The target is a cupin domain-containing protein from the Patescibacteria group.

Target sequence: MDILNITKEKGEKFKILAGTDRSQIGVMTIGPGEDSGPKEVHDGDQVIYVIEGEADVEFEGEHAALHEGEALIIPAGADHSIKNNGIETLFFLTFYAPPAY

Starting antibody Fv, numbered sequentially along each chain: VH: EVQLVESGGALVQPGRSLRLSCAASGFTISDHSMHWVRQAPGKGLEWVSGIYRITGNAGYADSVKGRFTISRDNAKNSLYLQVNSLRAEDTALYYCVKQELEKVKGNTRYRLFAYWGQGTLVTVSS VL: DIVMTQFPLSLPVTPGEPASISCRSSQSLFHFKTGNYLDWYLQKPGQSPQLLIYLASKRASGVPDRFSGSGSGTDFTLKISRVEAEDVGVYYCMQLYDGYTFGQGTRLEIK

The two are predicted to dock like this:
Amino acid sequence: MDILNITKEKGEKFKILAGTDRSQIGVMTIGPGEDSGPKEVHDGDQVIYVIEGEADVEFEGEHAALHEGEALIIPAGADHSIKNNGIETLFFLTFYAPPAY
Amino acid sequence: EVQLVESGGALVQPGRSLRLSCAASGFTISDHSMHWVRQAPGKGLEWVSGIYRITGNAGYADSVKGRFTISRDNAKNSLYLQVNSLRAEDTALYYCVKQELEKVKGNTRYRLFAYWGQGTLVTVSS
Amino acid sequence: DIVMTQFPLSLPVTPGEPASISCRSSQSLFHFKTGNYLDWYLQKPGQSPQLLIYLASKRASGVPDRFSGSGSGTDFTLKISRVEAEDVGVYYCMQLYDGYTFGQGTRLEIK
């Protein structure tokens, strides 16, 4: 089995770290005032877990602020985006079931 | 065989209300985000409102916020736009639009305004 | 809010000749995972709009290959390699990066 060192992967805006046919793990690093891009839709669920900073997650017109150590499930088919409205770097783990990419 | 048939447009005086309807066939309306797009006579296209498929939450253009309400009736497979406090600038052909999700990469989808109805005309005149 | 600007607003074309329509956005429509969030529509006289191009360059189903889209970021172009009589109408670009905004339209006419 291969152990991932998630904290060493901070830096790139988006990086897929590992996956199987059923799940996929990646990370995002989003600078202050930046976002993950336009709203996206996936066929599967997406779990967001904030490692550093604060995420503003929008899901089909709802907003949630996620702080360090907090997680959120974005259900399959949901229009969503993630913004960094803070002054610090946002670094979060993302998990797709099934893989998105 | 996807069909969208709008109705309820009329000639009305300013300040009045109308309920626009869109009867959908060939698909289940609650499986898709749905939109209203309007076109004033001789003018371009303007997105008016949308309803999200999962939450049923609505979005509105600033020009209609507080006056228009989008809704759907899953039992009748229909989309509605309640248009209140109508103004002259609301005069337009109102299109019902079905959003499709197009496969782009793996299991990620791209939103398309793929199917449009024929429109229903609202004329607001003194 | 993202403003979409089309050029030209009116485009007379001789049949069989190429045509080119430009669309400019007030901010980048590019997303590194997906591409450019820009679509092109054609509204033929008396008809509803129909999708031609999505993601700036991908042809929708049933669209002839004489239509092509290109560009990235803020500047986009729709090209028709050989205009046919059935191509007359108004062409709209639309951004869907943040909300939905149409350009003002380009009227293509046979001269």
């Amino acid at each position: 089995m291969d152990i991932l060192n998630i904290t060493k992967e901070k830096g790139e805006k988006f990086k897929i770290l590992a996956g199987t046919d059923r799940s996929q793990i990646g990370v995002m690093t989003i600078g202050p005032g930046e976002d993950s891009g336009p709203k996206e839709v996936h066929d599967g669920d997406q779990v967001i877990y904030v490692i550093e900073g604060e995420a503003d997650v929008e899901f089909e017109g709802e907003h949630a602020a996620l702080h360090e150590g907090e997680a959120l499930i974005i259900p399959a088919g949901a229009d969503h985006s993630i913004k960094n409205n803070g002054i610090e770097t946002l670094f979060f783990l993302t998990f797709y079931a099934p893989p998105a990419y | 065989e996807v069909q969208l048939v709008e109705s309820g447009g009329a000639l009305v005086q300013p300040g009045r209300s109308l309920r626009l309807s869109c009867a959908a066939s060939g698909f289940t309306i609650s499986d898709h985000s749905m939109h209203w797009v309007r076109q004033a006579p001789g003018k371009g296209l303007e997105w008016v409102s949308g309803i999200y498929r999962i939450t049923g939450n609505a979005g509105y253009a600033d020009s209609v916020k507080g006056r228009f309400t989008i809704s759907r009736d899953n039992a009748k497979n229909s989309l509605y736009l309640q248009v209140n406090s109508l103004r002259a600038e609301d005069t337009a052909l109102y299109y019902c639009v079905k959003q499709e999700l197009e496969k782009v990469k793996g299991n990620t989808r791209y939103r398309l305004f793929a199917y449009w109805g024929q429109g229903t005309l609202v004329t607001v005149s003194s | 809010d993202i403003v979409m600007t089309q050029f030209p607003l009116s485009l007379p074309v001789t049949p069989g000749e190429p045509a080119s329509i430009s669309c400019r956005s007030s901010q980048s429509l590019f997303h590194f995972k997906t591409g450019n969030y820009l679509d092109w529509y054609l509204q033929k006289p008396g008809q509803s709009p129909q999708l031609l191009i999505y993601l700036a360059s991908k042809r929708a189903s049933g669209v002839p290959d004489r239509f092509s889209g290109s560009g990235s970021g803020t500047d986009f172009t729709l090209k028709i390699s050989r205009v046919e009589a059935e191509d007359v109408g108004v062409y709209y670009c639309m951004q869907l990066y943040d909300g939905y905004t149409f350009g003002q339209g380009t009227r293509l006419e046979i001269k």

All structures and binding effects described here came from computation, and none is an experimental finding.

## Design 1

Light Asp98Tyr replaced a CDR-L3 residue that had no steady target contact. Under this substitution, the interface was predicted to become much stronger, making this the best design so far. The tyrosine packed against target Asp35 and hydrogen-bonded to it. Exchanging an acid for a polar ring probably suited this acidic spot, despite two polar contacts lost elsewhere.

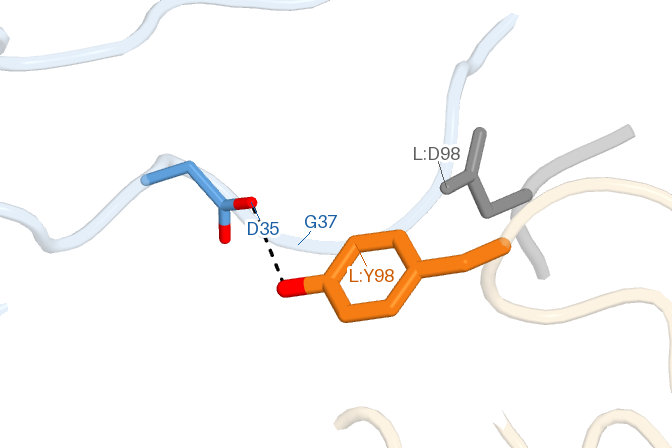
Light Asp98Tyr near target Asp35 and Gly37, with the old side chain gray, the new one orange and target residues blue. Here and below, any dashes link polar atoms that lie close in one sampled model; the text follows the consensus of the predictions, so the two can differ.

## Design 2

Heavy Thr55Pro was paired with heavy Arg111Asn. The threonine had packed on target Phe59 and Glu60 and hydrogen-bonded to Glu60, while the arginine only grazed target Lys39 and Asp79. The pair was expected to come out far behind the best design so far. No reliable pose emerged, so any explanation is tentative, but proline lacks both threonine's hydroxyl and its backbone NH.

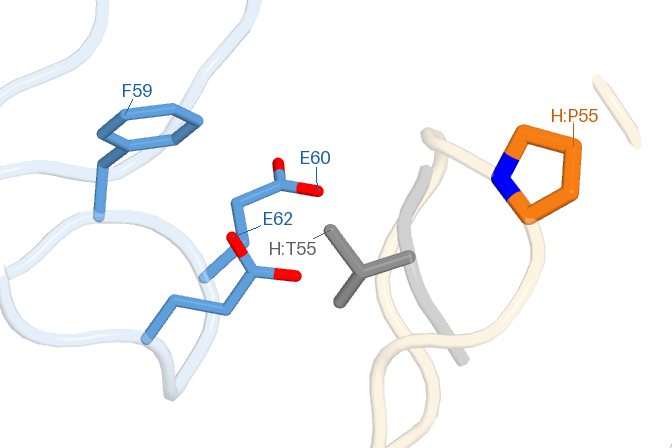
Heavy Thr55Pro near target Phe59, Glu60 and Glu62.

## Design 3

Heavy Gly106Arg changed a residue that brushed target Ala100, and light Gly99Asp one without steady contact. The predicted outcome was a gain of affinity, and both were carried forward. The arginine lay against target Pro99 and Tyr101 and hydrogen-bonded to the Tyr101 backbone, while the aspartate found no steady partner. The arginine's reach may explain the gain, though neither substitution was tried alone.

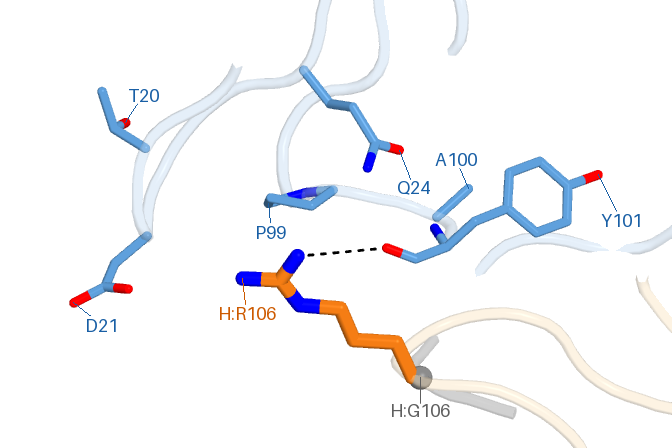
Heavy Gly106Arg near target Pro99, Ala100 and Tyr101.

## Design 4

Heavy Ile54Thr came with heavy Leu101Arg. The isoleucine had rested on target Glu60, Gly77 and Ala78, and the leucine on target Val41. Modelled engagement of the target waned sharply. The threonine added a hydrogen bond to Glu60 but gave up the packing, and the arginine hardly reached Val41. Both sites may favor nonpolar bulk.

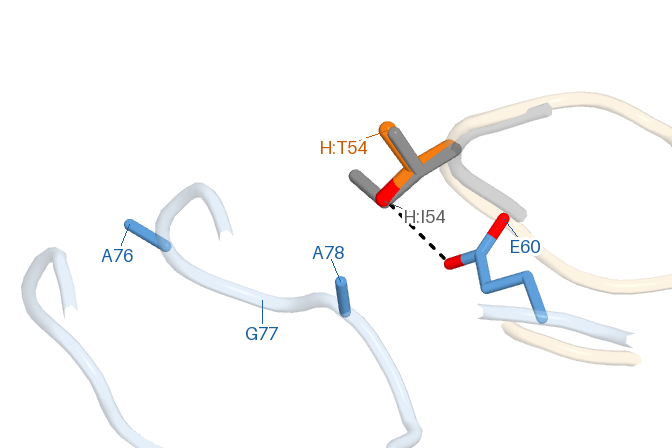
Heavy Ile54Thr near target Glu60, Ala76, Gly77 and Ala78.

## Design 5

Heavy Thr55His and heavy Thr108Trp replaced two hydrogen-bonding threonines, the first bound to target Glu60, the second to target His42 and the Ala100 backbone. Introducing them greatly lowered predicted affinity. The histidine touched target Phe59 and held Glu60 only through its backbone, while the tryptophan kept packing on target His42 and Tyr101 without hydrogen bonds. Large rings probably fitted poorly at one or both sites.

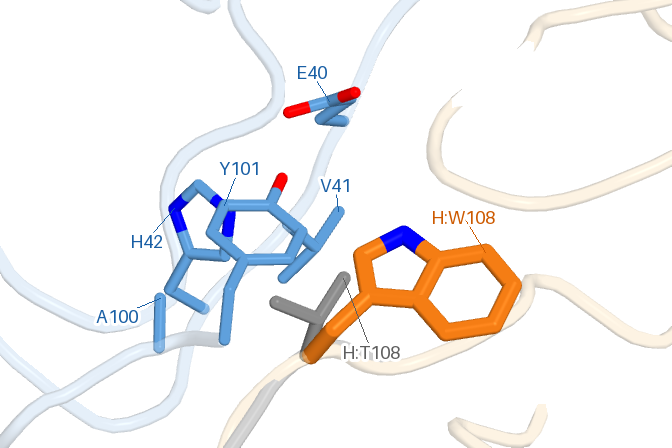
Heavy Thr108Trp near target Glu40, His42, Ala100 and Tyr101.

## Design 6

Light Tyr37Asp and light Tyr97Arg removed two rings from target Pro38. Light Tyr97 had also covered target Asp35 and Gly37, hydrogen-bonded to Asp35 and paired backbones with target Lys39. Under these substitutions, the computed interface became much weaker, and they were dropped. Both new residues still touched Pro38, and the arginine formed a salt bridge with Asp35, but the backbone pairing vanished. Charge apparently could not replace aromatic packing on this loop.

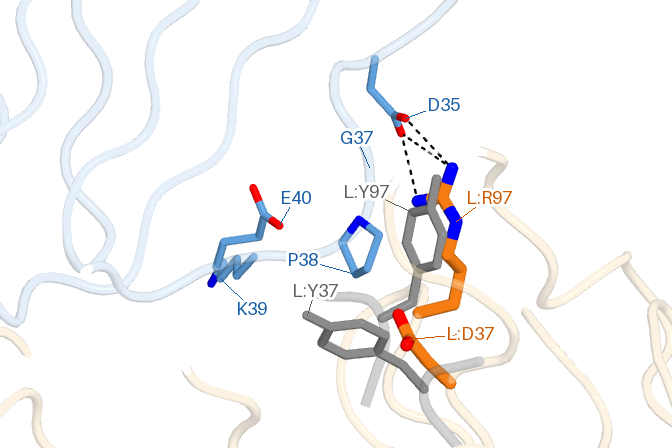
Light Tyr97Arg and Tyr37Asp near target Asp35, Gly37, Pro38, Lys39 and Glu40.

## Design 7

Heavy Asn107Tyr was combined with heavy Arg109Lys. The asparagine had hydrogen-bonded to the backbones of target Asp43, Pro99 and Ala100, and the arginine had packed on target Val41 and formed a salt bridge with Asp43. This variant was predicted to finish well behind the best design so far. The tyrosine traded the Pro99 bond for packing, and the lysine kept the salt bridge but lost the Val41 packing. Either loss could have mattered.

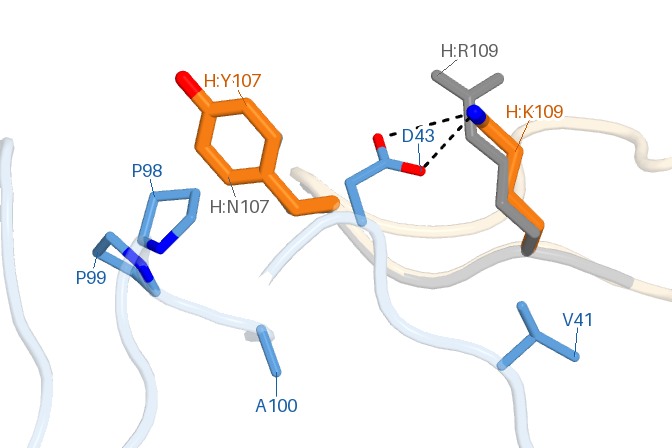
Heavy Asn107Tyr and Arg109Lys near target Val41, Asp43, Pro98, Pro99 and Ala100.

## Design 8

Heavy Asn57Ile and heavy Thr108Val removed side chains that hydrogen-bonded to target Glu60 and Glu62, and to target His42 and Ala100, respectively. The prediction was essentially no change in affinity, and neither was adopted. The isoleucine packed on target Gly61 and Glu62, and the valine on target Glu40, His42, Ala100 and Tyr101. Packing seemingly offset the lost bonds, perhaps because valine preserves threonine's shape.

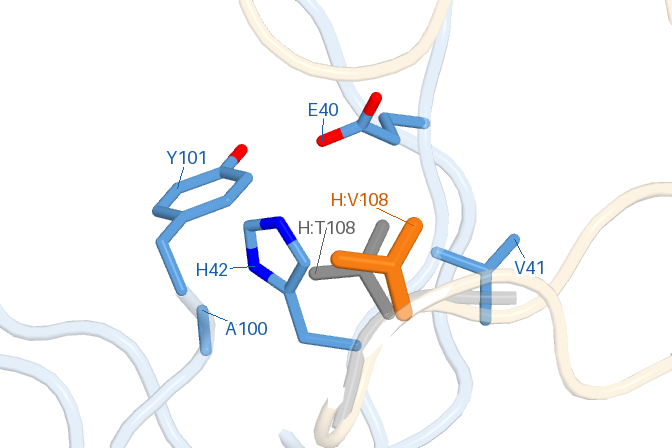
Heavy Thr108Val near target Glu40, His42, Ala100 and Tyr101.

## Design 9

Heavy Leu101Glu altered the contact with target Val41, and heavy Thr108His that with target His42, Ala100 and Tyr101. Predicted engagement of the target declined. The histidine hydrogen-bonded to all three of those residues. The glutamate still touched Val41 but sat near target Asp79, so repulsion between like charges may have outweighed any benefit.

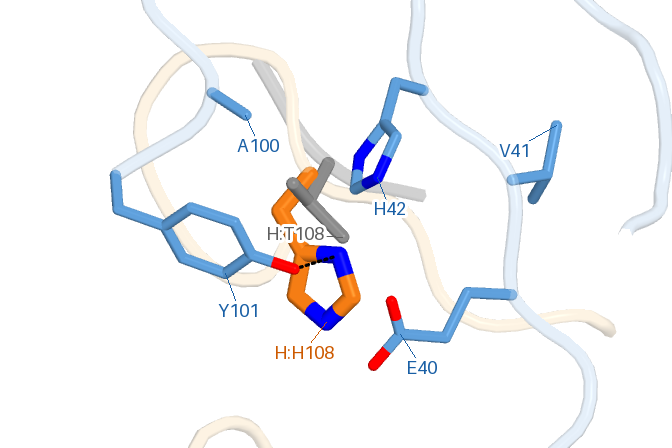
Heavy Thr108His near target Glu40, His42, Ala100 and Tyr101.

## Design 10

Heavy Tyr52Ile accompanied heavy Ile54Arg. The tyrosine had hydrogen-bonded to target Lys39 and packed on target Glu60 and Asp79, while the isoleucine lay on target Glu60, Gly77 and Ala78. Introducing the pair cut computed affinity severely. The new isoleucine touched only Glu60, which the arginine scarcely reached despite its opposite charge. Heavy Thr55 also lost its bonds to Glu60, suggesting that CDR-H2 had loosened as a whole.

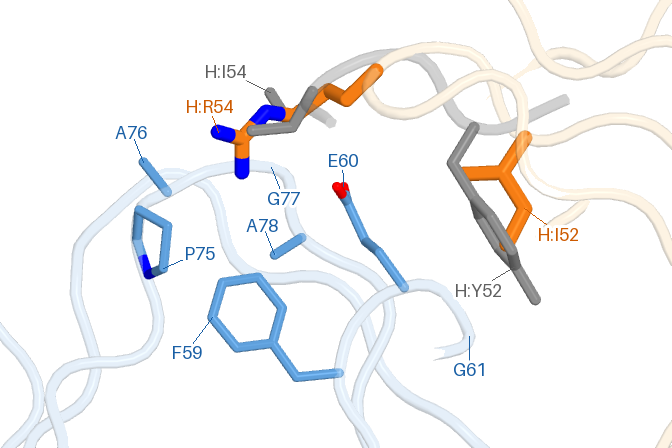
Heavy Tyr52Ile and Ile54Arg near target Phe59, Glu60, Gly77 and Ala78.

## Design 11

Light Tyr97Ile alone replaced the ring spanning target Asp35, Gly37 and Pro38. Under this substitution, the modelled interface weakened greatly. The isoleucine touched only Pro38, losing the hydrogen bond to Asp35 and the backbone pairing with target Lys39. This isolated the tyrosine's importance, which probably lay in both its flat ring and its hydroxyl.

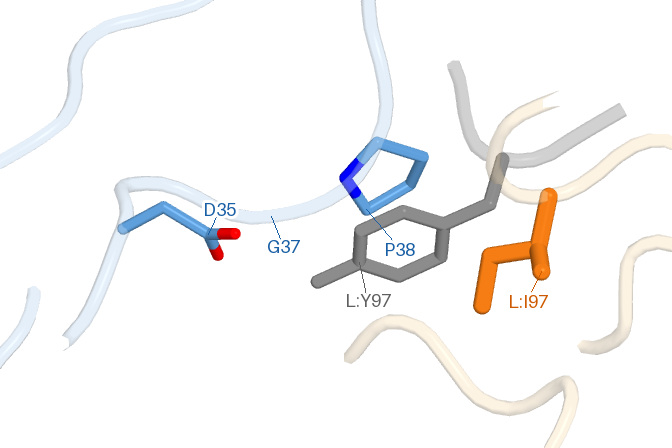
Light Tyr97Ile near target Asp35, Gly37 and Pro38.

## Design 12

Heavy Ile54His and heavy Thr55Tyr replaced neighbors that gripped target Glu60, the isoleucine also covering target Gly77 and Ala78. The variant was expected to trail the best design so far by a wide margin. Both rings reached target Pro75, and the histidine bonded to the target Ala76 backbone. However, the Gly77 and Ala78 packing and the threonine's side-chain bond to Glu60 disappeared, suggesting that compact, branched residues fitted better.

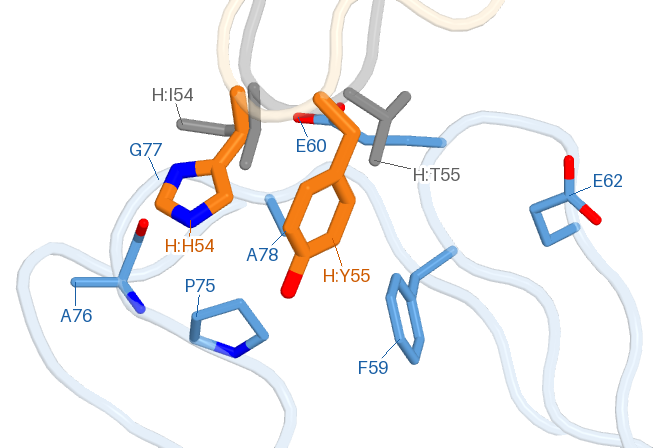
Heavy Ile54His and Thr55Tyr near target Phe59, Glu60, Pro75 and Ala76.

## Design 13

Heavy Arg111Lys was joined by light His31Phe. The arginine had hydrogen-bonded to the target Lys39 backbone, and the histidine had touched target Pro38, Glu40 and Tyr101, hydrogen-bonding to Glu40. The predicted result was higher affinity, making this the best design so far. The lysine kept the Lys39 bond and added packing on target Val41 and a salt bridge with target Asp79. The phenylalanine left Glu40 and covered target Gly37, Pro38 and Tyr101. Either the charge pairing or the nonpolar ring could have helped.

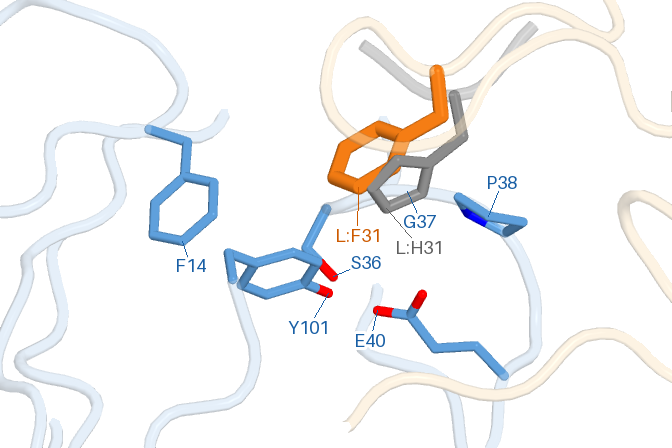
Light His31Phe near target Gly37, Pro38, Glu40 and Tyr101.

## Design 14

Heavy Thr108Ile removed the hydroxyl bonded to target His42, and light Tyr97Val the ring over target Asp35, Gly37 and Pro38. Computed engagement of the target fell steeply. The isoleucine packed on target His42, Ala100 and Tyr101 without hydrogen bonds, and the valine reached only Pro38. Given design 11, losing the tyrosine was plausibly sufficient to explain this.

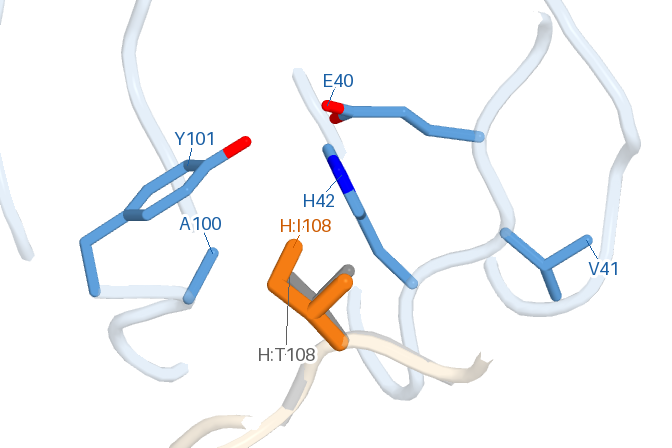
Heavy Thr108Ile near target Glu40, His42, Ala100 and Tyr101.

## Design 15

Heavy Asn107Arg changed the residue bonded to the backbones of target Asp43, Pro99 and Ala100. Introducing it left predicted affinity about the same, and it was not kept. The arginine preserved all those bonds, unlike the earlier tyrosine, and added packing on target Pro98 and Pro99. The hydrogen bonds may matter more here than extra bulk.

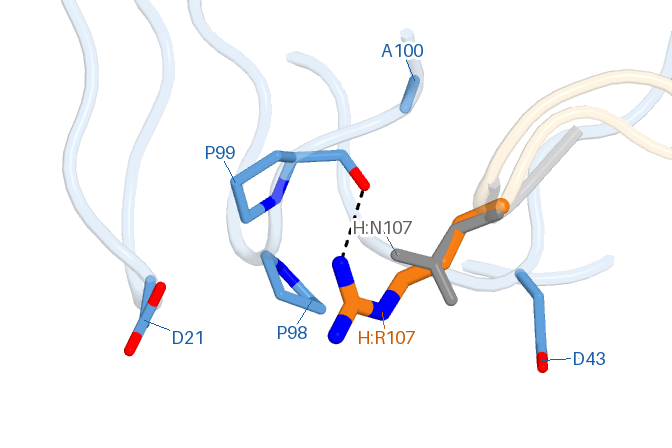
Heavy Asn107Arg near target Asp43, Pro98, Pro99 and Ala100.

## Design 16

Heavy Lys105Arg altered a contact with target Tyr101, and heavy Lys111Arg reverted the residue touching target Lys39, Val41 and Asp79. Under these substitutions, the interface was predicted to be far weaker. Heavy Arg105 gained a salt bridge with target Glu40 and a bond to the target Ala100 backbone, but heavy Arg106 lost its hold on target Pro99 and Tyr101. Heavy Arg111 kept only the Asp79 salt bridge. The bulkier charged groups may have disturbed the seating of CDR-H3.

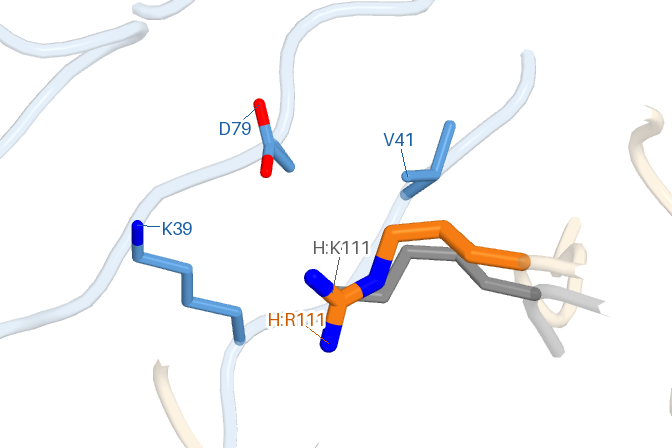
Heavy Lys111Arg near target Lys39, Val41 and Asp79.

## Design 17

Light Lys33Pro changed a residue lying on target Phe14 and Tyr101, and light Asp99Gly removed an aspartate that by now formed a salt bridge with target Lys39. The pair was expected to fall behind the best design so far. The proline kept both contacts, but neighboring light Phe32 left Phe14, and the glycine made no steady contact. The missing salt bridge or a shifted CDR-L1 could have been responsible.

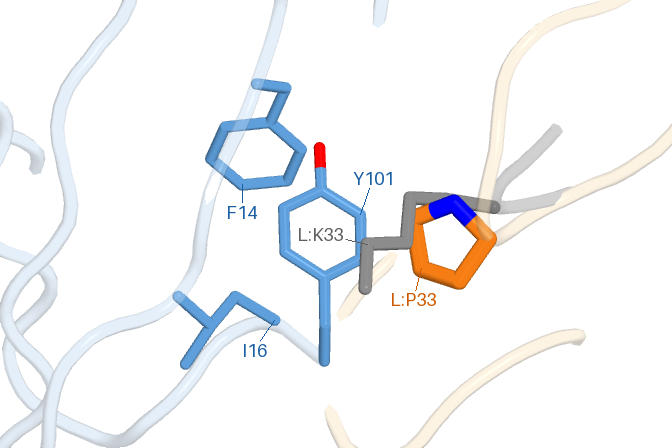
Light Lys33Pro near target Phe14, Ile16 and Tyr101.

## Design 18

Heavy Thr55Arg replaced the threonine bonded to target Glu60, and light Tyr37Val a ring on target Pro38. The predicted outcome was a large loss of affinity. The valine still touched Pro38. The arginine formed a salt bridge with target Glu62 but held Glu60 only through its backbone, again suggesting that the threonine's hydroxyl was hard to replace.

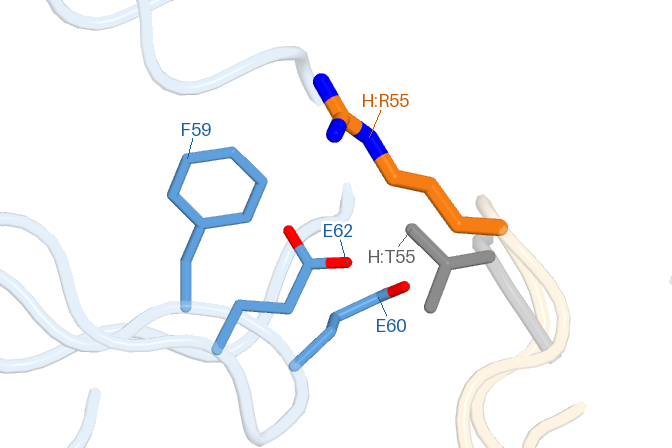
Heavy Thr55Arg near target Phe59, Glu60 and Glu62.

## What the predictions favor

Design 13 was the best overall, with a confidently modelled interface and much stronger predicted binding than the start. It carried heavy Gly106Arg and Arg111Lys, and light His31Phe, Asp98Tyr and Gly99Asp.

Final sequence: VH: EVQLVESGGALVQPGRSLRLSCAASGFTISDHSMHWVRQAPGKGLEWVSGIYRITGNAGYADSVKGRFTISRDNAKNSLYLQVNSLRAEDTALYYCVKQELEKVKRNTRYKLFAYWGQGTLVTVSS VL: DIVMTQFPLSLPVTPGEPASISCRSSQSLFFFKTGNYLDWYLQKPGQSPQLLIYLASKRASGVPDRFSGSGSGTDFTLKISRVEAEDVGVYYCMQLYYDYTFGQGTRLEIK

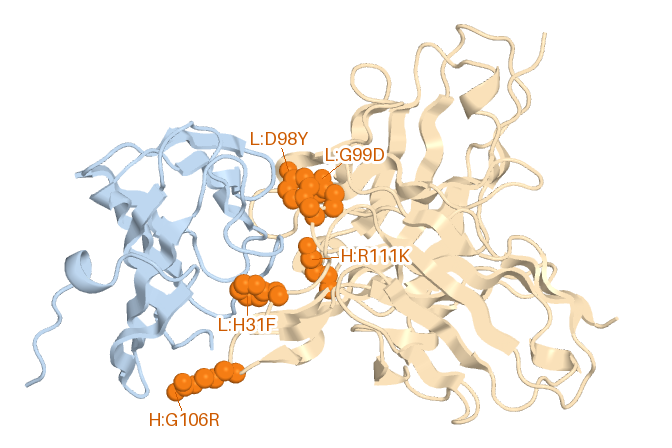
The final complex, with the target pale blue, the binder pale orange and side chains that differ from the start shown as orange spheres.

Along the target loop from Asp35 to Lys39, the predictions favored aromatic residues. Light Tyr97 and Tyr98 had the clearest support, each tested by a single substitution, with light Phe31 and Tyr37 alongside and light Asp99 pairing with target Lys39.

Around target Glu60, they favored heavy Tyr52, a nonpolar heavy Ile54 and the small hydroxyl-bearing heavy Thr55. Every design that changed these fared much worse, although each carried two substitutions.

In CDR-H3, they favored heavy Arg109 and Lys111 against target Asp43 and Asp79, heavy Leu101 on target Val41, and heavy Arg106 on target Pro99 and Tyr101. Heavy position 107 accepted asparagine or arginine, both preserving the backbone bonds, and heavy position 108 appeared to suit a small branched residue.

The changes to avoid were stripping rings from around target Pro38, crowding target Glu60, placing an acid near target Asp79, and accepting a new salt bridge at the cost of existing packing and hydrogen bonds.